The site on this target, a bacterial restriction endonuclease subunit S (possibly a single domain of it), poses a problem of mixed chemistry. Formed largely by loops, it interleaves hydrophobic side chains with charged groups and exposed backbone, so a binder must cover nonpolar surface while accommodating polar neighbours. All structures and binding effects described here were computed, and none was measured.

Target sequence: MFGNPVSNNKGWNTLPIKDVAPESPSIEKQTGKVWILNLDMIESNTGKVVEKVFENDSNLLSVAPFDEGNVLYSKLRPYLNKVVIPDGKGYATTELVPLRPNQELLNLTFFSHLLRGDDFVTYANSISTGTKMPRMPLNDLRKFQCILPPIEKQNEFEEIAHQADKS

Starting minibinder, 88 residues: SLMDEVMKVVIYLMKEKGMSLEQLINLLRWGVARAKNEIEDAEDEEDEEDEEEREREIRELKELKETFEEVHRIVSAIAKEMERREKQ

In silico complex, binder last:
């Protein structure tokens, strides 16, 4: 449908992730028990959260606040392929990078599927640093030239993806 | 000082952008998380052109992280005290 997004063999326009989907956490107020999201609560490859944990936020310090406008990308062990569009607000482990697509240019579902696709996962794994805990380097993530097909094609993809999930 | 610079940004966000203390707490939590991530990336880049510059960058990031942690403690204590006063 869109070709290889890493090589961009179809020649789509691109923008770097730092421009089209910058790291932008939620700043919304959250009170009471809050959703805490760690990597072991995310299923590999599927984009699904398989466990939700709610706790008081009294000791949260080094965390990524998130909301429904984020795509949470795990930089840790890219081959595990953990990417989530949250369906609520919460706080994530620092391994989850809270990317915020400019939805005028980049559909959330399209972007999530790009990041979970075999081509991107292979690329991220190939440039990972660290021997025991390989990580996608943040500067390489930020500089990655994200393909930007026309937004209407991305929205069509989303509709197809949602219909497949229903069947 | 770095503390003074961070506090100027905090005051600017409160006064000019209307951010609440609770919103600032979330930004400070993210500031600590981002600094941690930047330190990890810098530590993993052993093939830098200039080893001394890499070590200086790591020291500066650690100082920034510690500053965000301290400002977070200050803002959190103020927010907690204000909440206590409202319930009296």
């Amino acid at each position: 449908m869109f070709g290889n997004p890493v090589s961009n063999n179809k020649g789509w326009n691109t923008l770097p992730i730092k421009d089209v989907a910058p790291e932008s956490p939620s700043i919304e107020k959250q009170t009471g028990k809050v959703w805490i999201l760690n990597l072991d609560m995310i299923e590999s490859n599927t984009g699904k959260v398989v466990e939700k944990v709610f706790e008081n936020d009294s000791n949260l310090l080094s965390v990524a606040p998130f909301d429904e406008g984020n795509v949470l990308y795990s930089k840790l062990r890219p081959y595990l392929n953990k990417v989530v569009i949250p369906d609520g607000k919460g706080y994530a482990t620092t391994e989850l990078v809270p990317l915020r697509p400019n939805q005028e240019l980049l559909n959330l579902t399209f972007f999530s599927h790009l990041l979970r696709g075999d081509d991107f996962v292979t690329y991220a794994n190939s440039i990972s640093t660290g021997t025991k805990m390989p990580r996608m380097p943040l500067n390489d993530l930020r500089k990655f030239q994200c393909i930007l097909p026309p937004i209407e094609k991305q929205n069509e993809f989303e509709e197809i993806a949602h219909q497949a999930d229903k069947s | 000082s770095l503390m003074d610079e961070v506090m100027k940004v905090v005051i600017y966000l409160m006064k000019e952008k209307g951010m609440s203390l609770e919103q600032l707490i979330n930004l400070l939590r993210w500031g600590v998380a981002r600094a941690k991530n930047e330190i990890e990336d810098a530590e993993d880049e052993e093939d830098e052109e200039d080893e001394e510059e890499r070590e200086r960058e790591i020291r500066e990031l650690k100082e920034l992280k510690e500053t965000f942690e301290e400002v977070h403690r200050i803002v959190s204590a103020i927010a907690k005290e204000m909440e206590r006063r409202e319930k009296q």

The binder met the target mainly through its second helix, which ran from target Ile27 and Lys29, past Leu60 to Pro65 and Tyr91, to a basic region comprising Lys75, Arg135 and Arg142. Its third helix touched target Leu61. Each variant was made from, and compared with, the working design, meaning the best binder up to that point. All changes were in the binder.

The variant p.Glu22Asp/p.Arg34Glu was strongly disfavored by the calculation. Both positions lay in helix 2, where Glu22 had rested against target Lys29 and Arg34 had sat near the like charge of target Arg142. An acid at position 34 might have been expected to relieve that repulsion, but the variant could not be docked with confidence, leaving no contacts to explain the result.

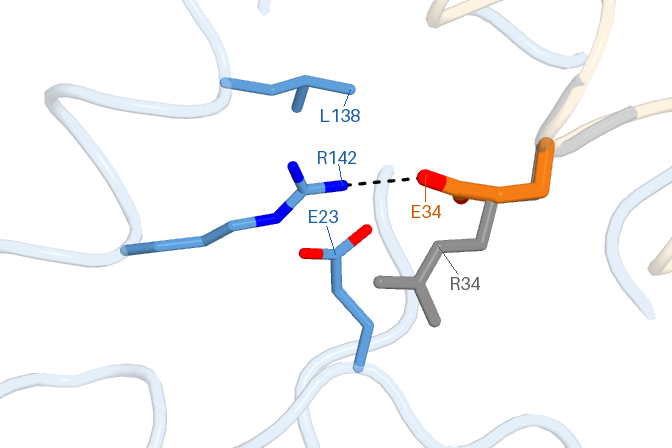
The change p.Arg34Glu near target Glu23, Leu138 and Arg142, with the old side chain in gray, the new one in orange and target residues in blue. These views use one predicted model apiece and draw its polar contacts as dashes; the discussion ignores those that don't recur across predictions.

With p.Leu27Ala/p.Glu69Leu, computed binding went down sharply. Leu27 in helix 2 had lain against target Ile27, and the small alanine made no consistent contact. In helix 3, Leu69 packed against target Leu61, which the glutamate had only grazed. Lost hydrophobic bulk at position 27 may have outweighed that gain, although the changes were not separated.

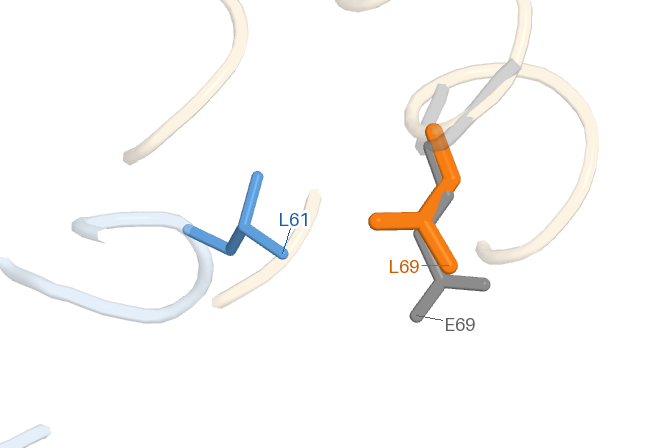
The change p.Glu69Leu beside target Leu61.

The pair p.Arg29Phe/p.Glu38Arg ranked far worse. In helix 2, Arg29 had hydrogen-bonded to target Tyr91 and the backbone of Asp57 and Leu60, formed a salt bridge with Asp57, and lain along Leu60, Leu61 and Val63. Glu38 had paired with target Arg142. No reliable binding geometry emerged. Phenylalanine cannot donate those hydrogen bonds, and Arg38 would face a like charge, so either change could have been responsible.

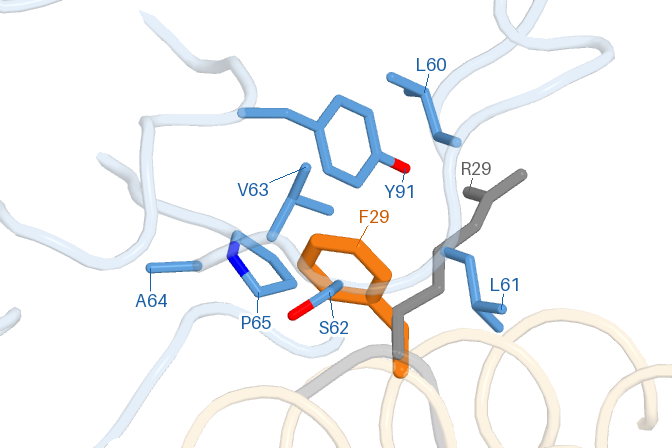
The change p.Arg29Phe, overlaid on the earlier design's pose, with target Leu60 to Pro65 and Tyr91.

The combination p.Glu22Asp/p.Arg29Gln was predicted to diminish binding. Asp22 still leaned on target Lys29. Gln29 kept the hydrogen bond to the target's Leu60 backbone and the contact with Val63, but lost its links to Asp57, Leu61 and Tyr91. The shorter, neutral side chain at position 29 was the likelier cause.

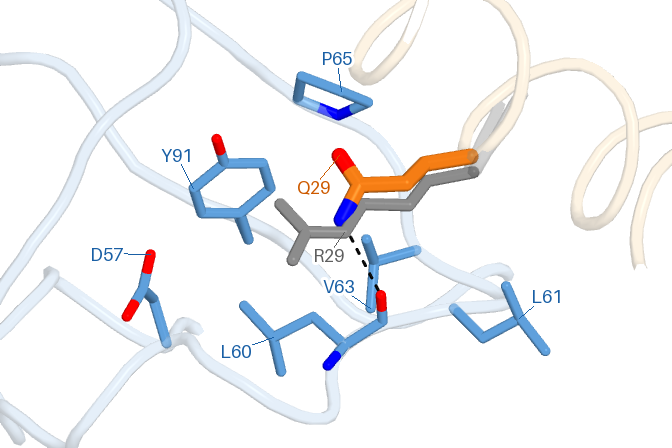
The change p.Arg29Gln among target Asp57, Leu60, Leu61, Val63 and Tyr91.

For p.Glu40Asp/p.Glu69Asn, the predicted effect was harmful. Asp40 in helix 2 preserved the salt bridges to target Lys75 and Arg135, and remained near the like-charged Glu95. Asn69, like the glutamate, only brushed target Leu61. Binder Arg29 and Val32 both lost their packing against Leu61, which may have contributed but could not be traced to either change.

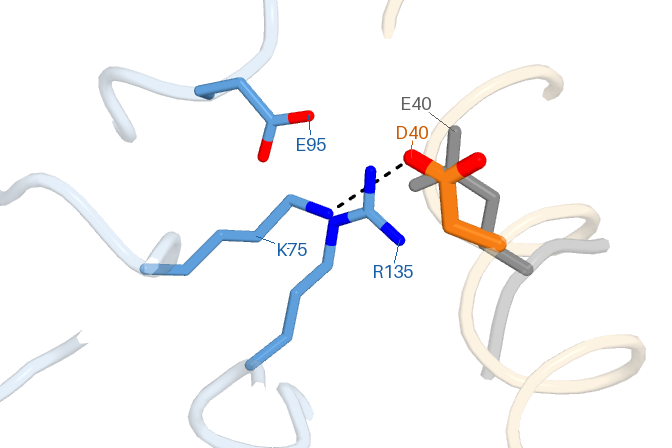
The change p.Glu40Asp with target Lys75, Glu95 and Arg135.

The single change p.Arg29Val ranked worse. Valine retained nonpolar contact with target Leu61 and Val63, but gave up all of the arginine's hydrogen bonds and its salt bridge. Hydrophobic contact alone appeared insufficient here, where arginine offered both a long aliphatic stem and a tip able to reach polar groups.

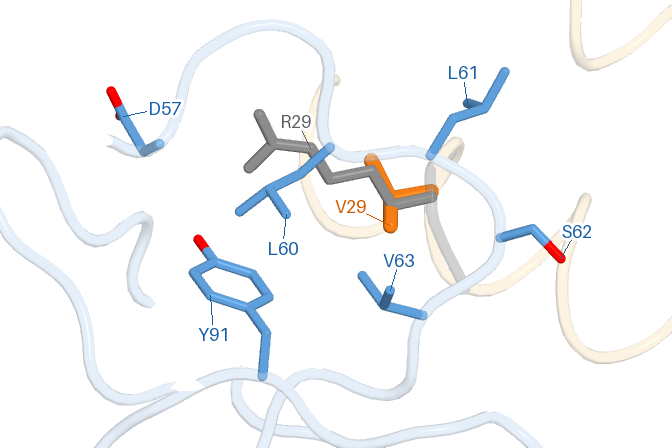
The change p.Arg29Val with target Asp57, Leu60, Leu61, Val63 and Tyr91.

On its own, p.Glu22Asp was predicted to boost binding, and it entered the working design. The shorter acid formed a salt bridge with target Lys29, against which the glutamate had merely packed. Binder Ile25 and Asn26 also closed on that lysine, and Asn26 gained a hydrogen bond to the backbone of target Ser26. This closer fit presumably outweighed several losses, including the salt bridge from binder Arg29 to target Asp57. The result also implicated the accompanying changes, p.Arg34Glu and p.Arg29Gln, in the earlier Asp22 variants.

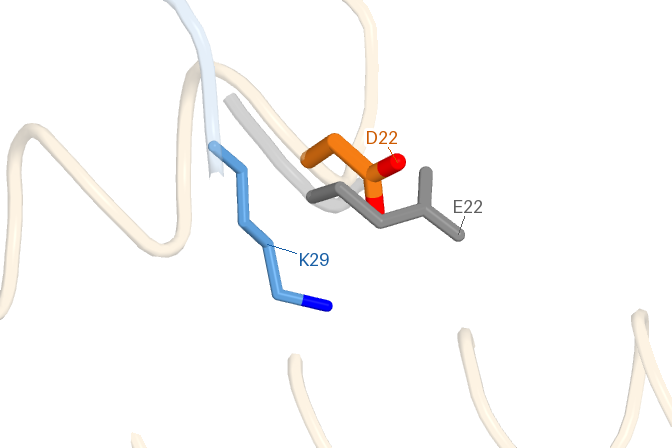
The change p.Glu22Asp beside target Lys29.

The variant p.Arg34Trp/p.Glu40Gln was favored by the calculation, and both changes were carried forward. Trp34 made only glancing contact with target Glu23 and Arg142, but removed a positive charge from beside the latter. Gln40 replaced the salt bridges to target Lys75 and Arg135 with hydrogen bonds, packed against Arg135, and brought no negative charge near Glu95. Relief of repulsion was plausible at both positions, though neither could be credited individually.

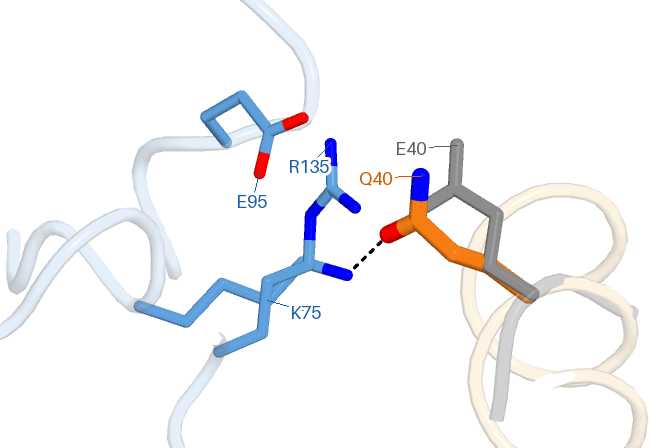
The change p.Glu40Gln with target Lys75, Glu95 and Arg135.

After p.Arg29Asp, computed binding fell steeply. The arginine had been hydrogen-bonding to target Tyr91 and the Leu60 backbone while lying against Leu60 and Val63. The variant had no dependable placement on the target. A short acid was probably ill suited to a position near backbone carbonyls, hydrophobic side chains and target Asp57.

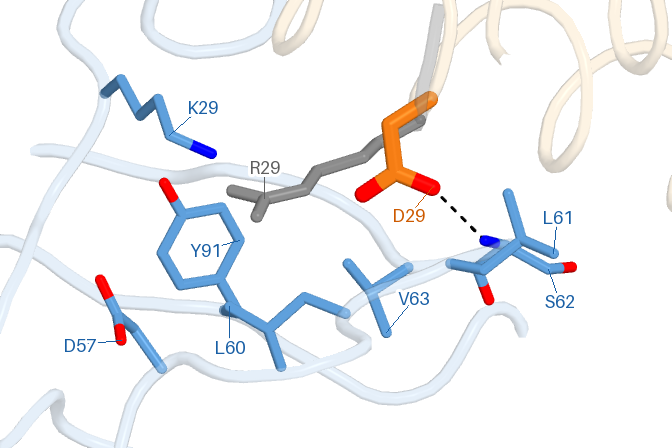
The change p.Arg29Asp with target Asp57, Leu60 to Val63 and Tyr91.

The pair p.Gln23Glu/p.Gln40Leu was predicted to be very harmful. Glu23 in the binder's second helix packed against target Ile27 as the glutamine had, whereas Leu40 lost the hydrogen bonds to target Lys75 and Arg135 and scarcely reached either. Depriving these basic groups of a polar partner was the more evident defect, although a new charge beside Ile27 could also have been costly.

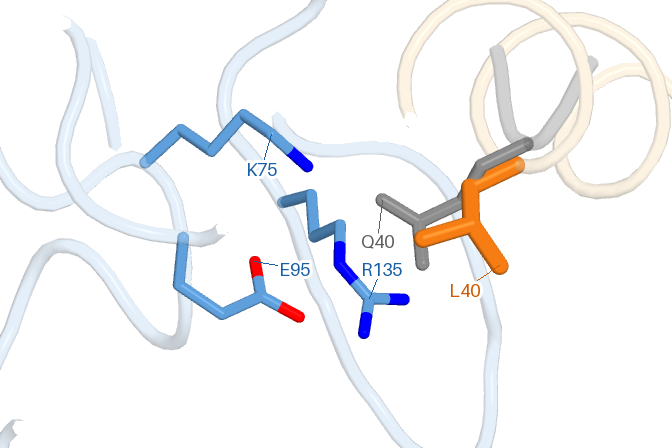
The change p.Gln40Leu with target Lys75, Glu95 and Arg135.

The change p.His72Phe, in helix 3, was disfavored in the modelling. Both rings packed against target Leu61, so greater hydrophobicity brought no new partner. Farther away, binder Ile25 and Asn26 lost contact with target Lys29, and Asn26 lost its bond to the target's Ser26 backbone. The binder may have shifted, but the local contacts did not show why.

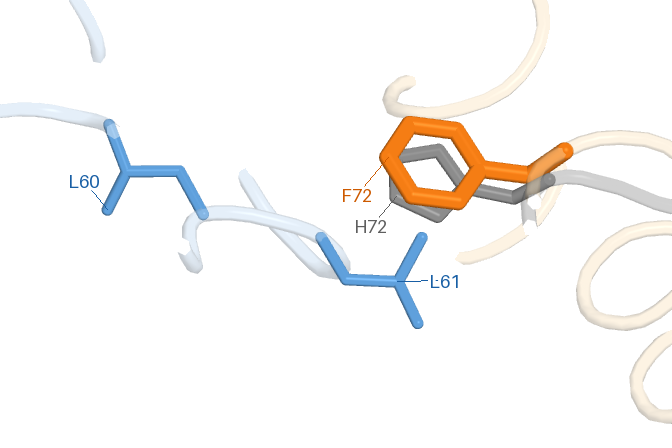
The change p.His72Phe near target Leu60 and Leu61.

The variant p.Gln23Tyr/p.His72Leu ranked much worse. Gln23 and His72 had rested on target Ile27 and Leu61, respectively. Although both replacements might seem suited to such nonpolar partners, the predicted complex was too uncertain to interpret, and neither change could be singled out.

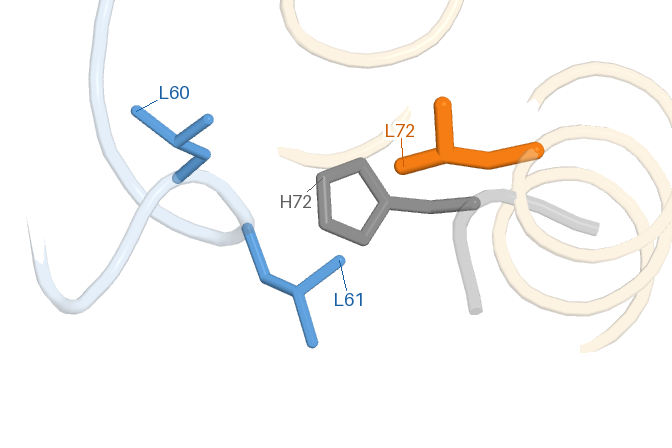
The change p.His72Leu near target Leu60 and Leu61.

Shortening an acid with p.Glu38Asp was predicted to diminish binding greatly. The salt bridge to target Arg142 survived, and binder Arg29 even regained contacts with target Asp57 and Leu61, while binder Asn26 lost its bond to the target's Ser26 backbone. These contacts did not account for so large a decline.

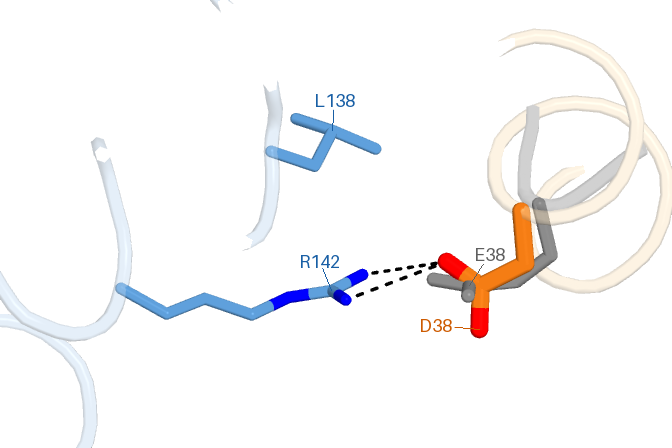
The change p.Glu38Asp near target Leu138 and Arg142.

At the same position, p.Glu38Asn was predicted to be harmless, ranking about level with the working design, which kept Glu38. A hydrogen bond to target Arg142 took the place of the salt bridge. Negative charge therefore seemed dispensable here, and because asparagine is as short as aspartate, length alone could not explain the preceding result.

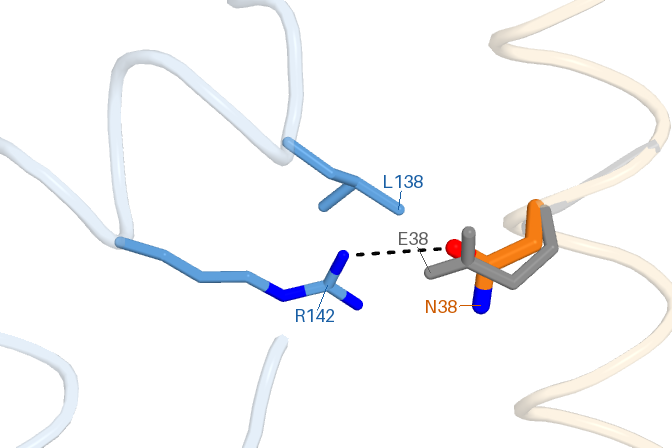
The change p.Glu38Asn near target Leu138 and Arg142.

With p.Asn26Gln/p.Glu69Lys, computed binding went up, and this variant became the working design. Gln26 in helix 2 kept the hydrogen bonds to target Tyr91 and the Glu28 backbone, and gained packing against Ile27 while relinquishing Ser26, Lys29 and Pro65. Lys69 settled against target Leu61, which the glutamate had hardly reached. Binder Met19 also met target Ile27, and binder Arg29 packed against target Leu61 and Tyr91, though it no longer hydrogen-bonded to the tyrosine. Better coverage of nonpolar surface may explain the gain, which belonged to the pair.

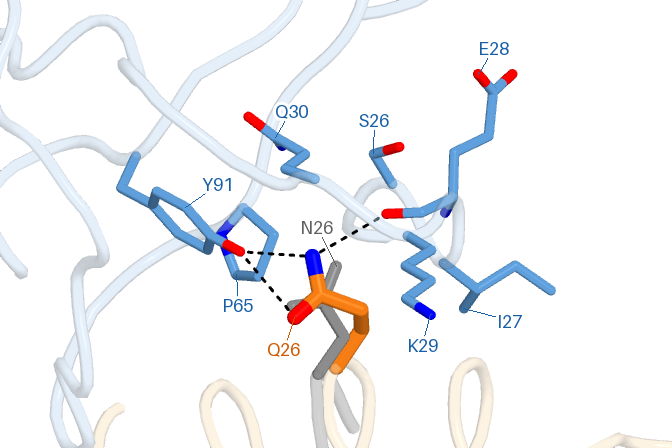
The change p.Asn26Gln with target Ser26 to Gln30, Pro65 and Tyr91.

The combination p.Trp34Met/p.Ser76Lys ranked worse. Met34 remained in faint contact with target Arg142 but lost the tryptophan's light touch on Glu23. In helix 3, Lys76 hydrogen-bonded to the backbone of target Ser58, where serine had made no lasting contact. The added bond did not yield a net gain, and the contacts left the cause unclear.

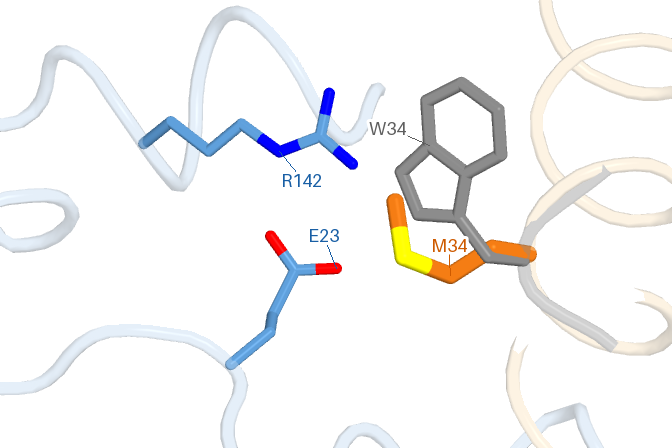
The change p.Trp34Met near target Glu23 and Arg142.

The variant p.Arg29Gln/p.Glu45Met was predicted to be harmful. Gln29 held on to target Leu60 and its backbone, but lost the arginine's packing against Leu61, Val63, Pro65 and Tyr91. Position 45, in a binder loop, had no regular target contact with either side chain, so the reduced reach at position 29 was the probable cause.

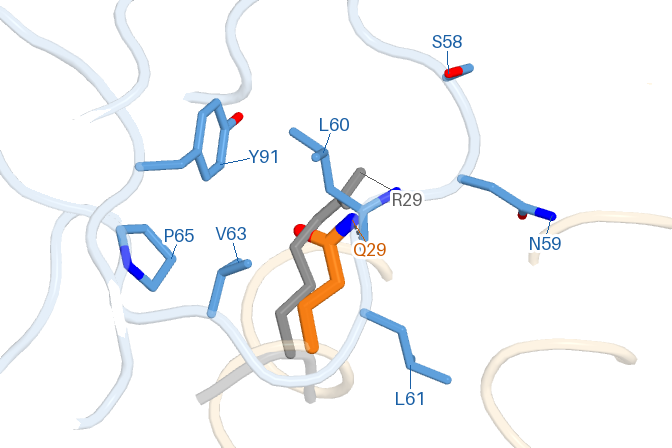
The change p.Arg29Gln with target Leu60, Leu61, Val63, Pro65 and Tyr91.

The best design overall carried p.Glu22Asp/p.Asn26Gln/p.Arg34Trp/p.Glu40Gln/p.Glu69Lys. It ranked far better than the starting design, and its interface was predicted with confidence.

Final sequence: SLMDEVMKVVIYLMKEKGMSLDQLIQLLRWGVAWAKNEIQDAEDEEDEEDEEEREREIRELKELKETFKEVHRIVSAIAKEMERREKQ

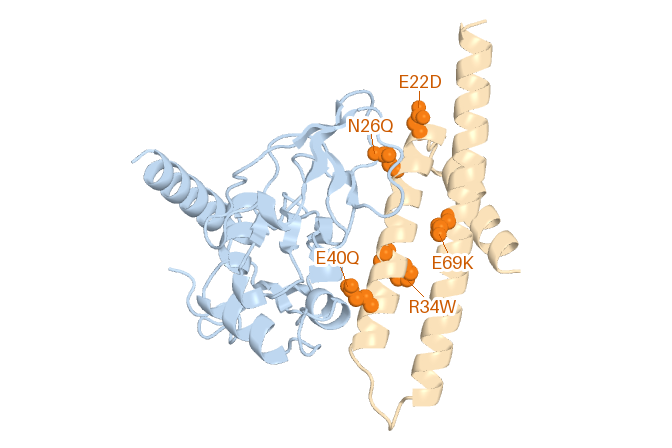
The final complex, with the target in pale blue, the binder in pale orange and side chains that differ from the start as orange spheres.

The predictions favored a binder whose second helix carried the interface, with a long, hydrogen-bond-donating arginine at position 29, spanning target Leu60 to Tyr91. Every variant that replaced it ranked lower. Around it, binder Trp30 covered target Pro25, Ala64 and Pro98, Val32 and Ala33 lay along the target stretch from Leu61 to Val63, Asn37 bonded to target Lys75 and Thr94, and Asp41 bonded to the target's Leu138 backbone, although none of these positions was varied.

Elsewhere the calculation preferred a short acid at position 22, opposite target Lys29, and histidine at 72, against target Leu61. At position 38 it accepted either glutamate or asparagine facing target Arg142. With support only from paired changes, it favored neutral amides at 26 and 40 to bond with target Tyr91 and the Lys75–Arg135 pair, an uncharged aromatic at 34, and a lysine at 69 lying along target Leu61. The choices to avoid, by these predictions, were short or acidic residues at 29, aspartate at 38 and phenylalanine at 72, and, less certainly, alanine at 27, glutamate at 34 and leucine at 40.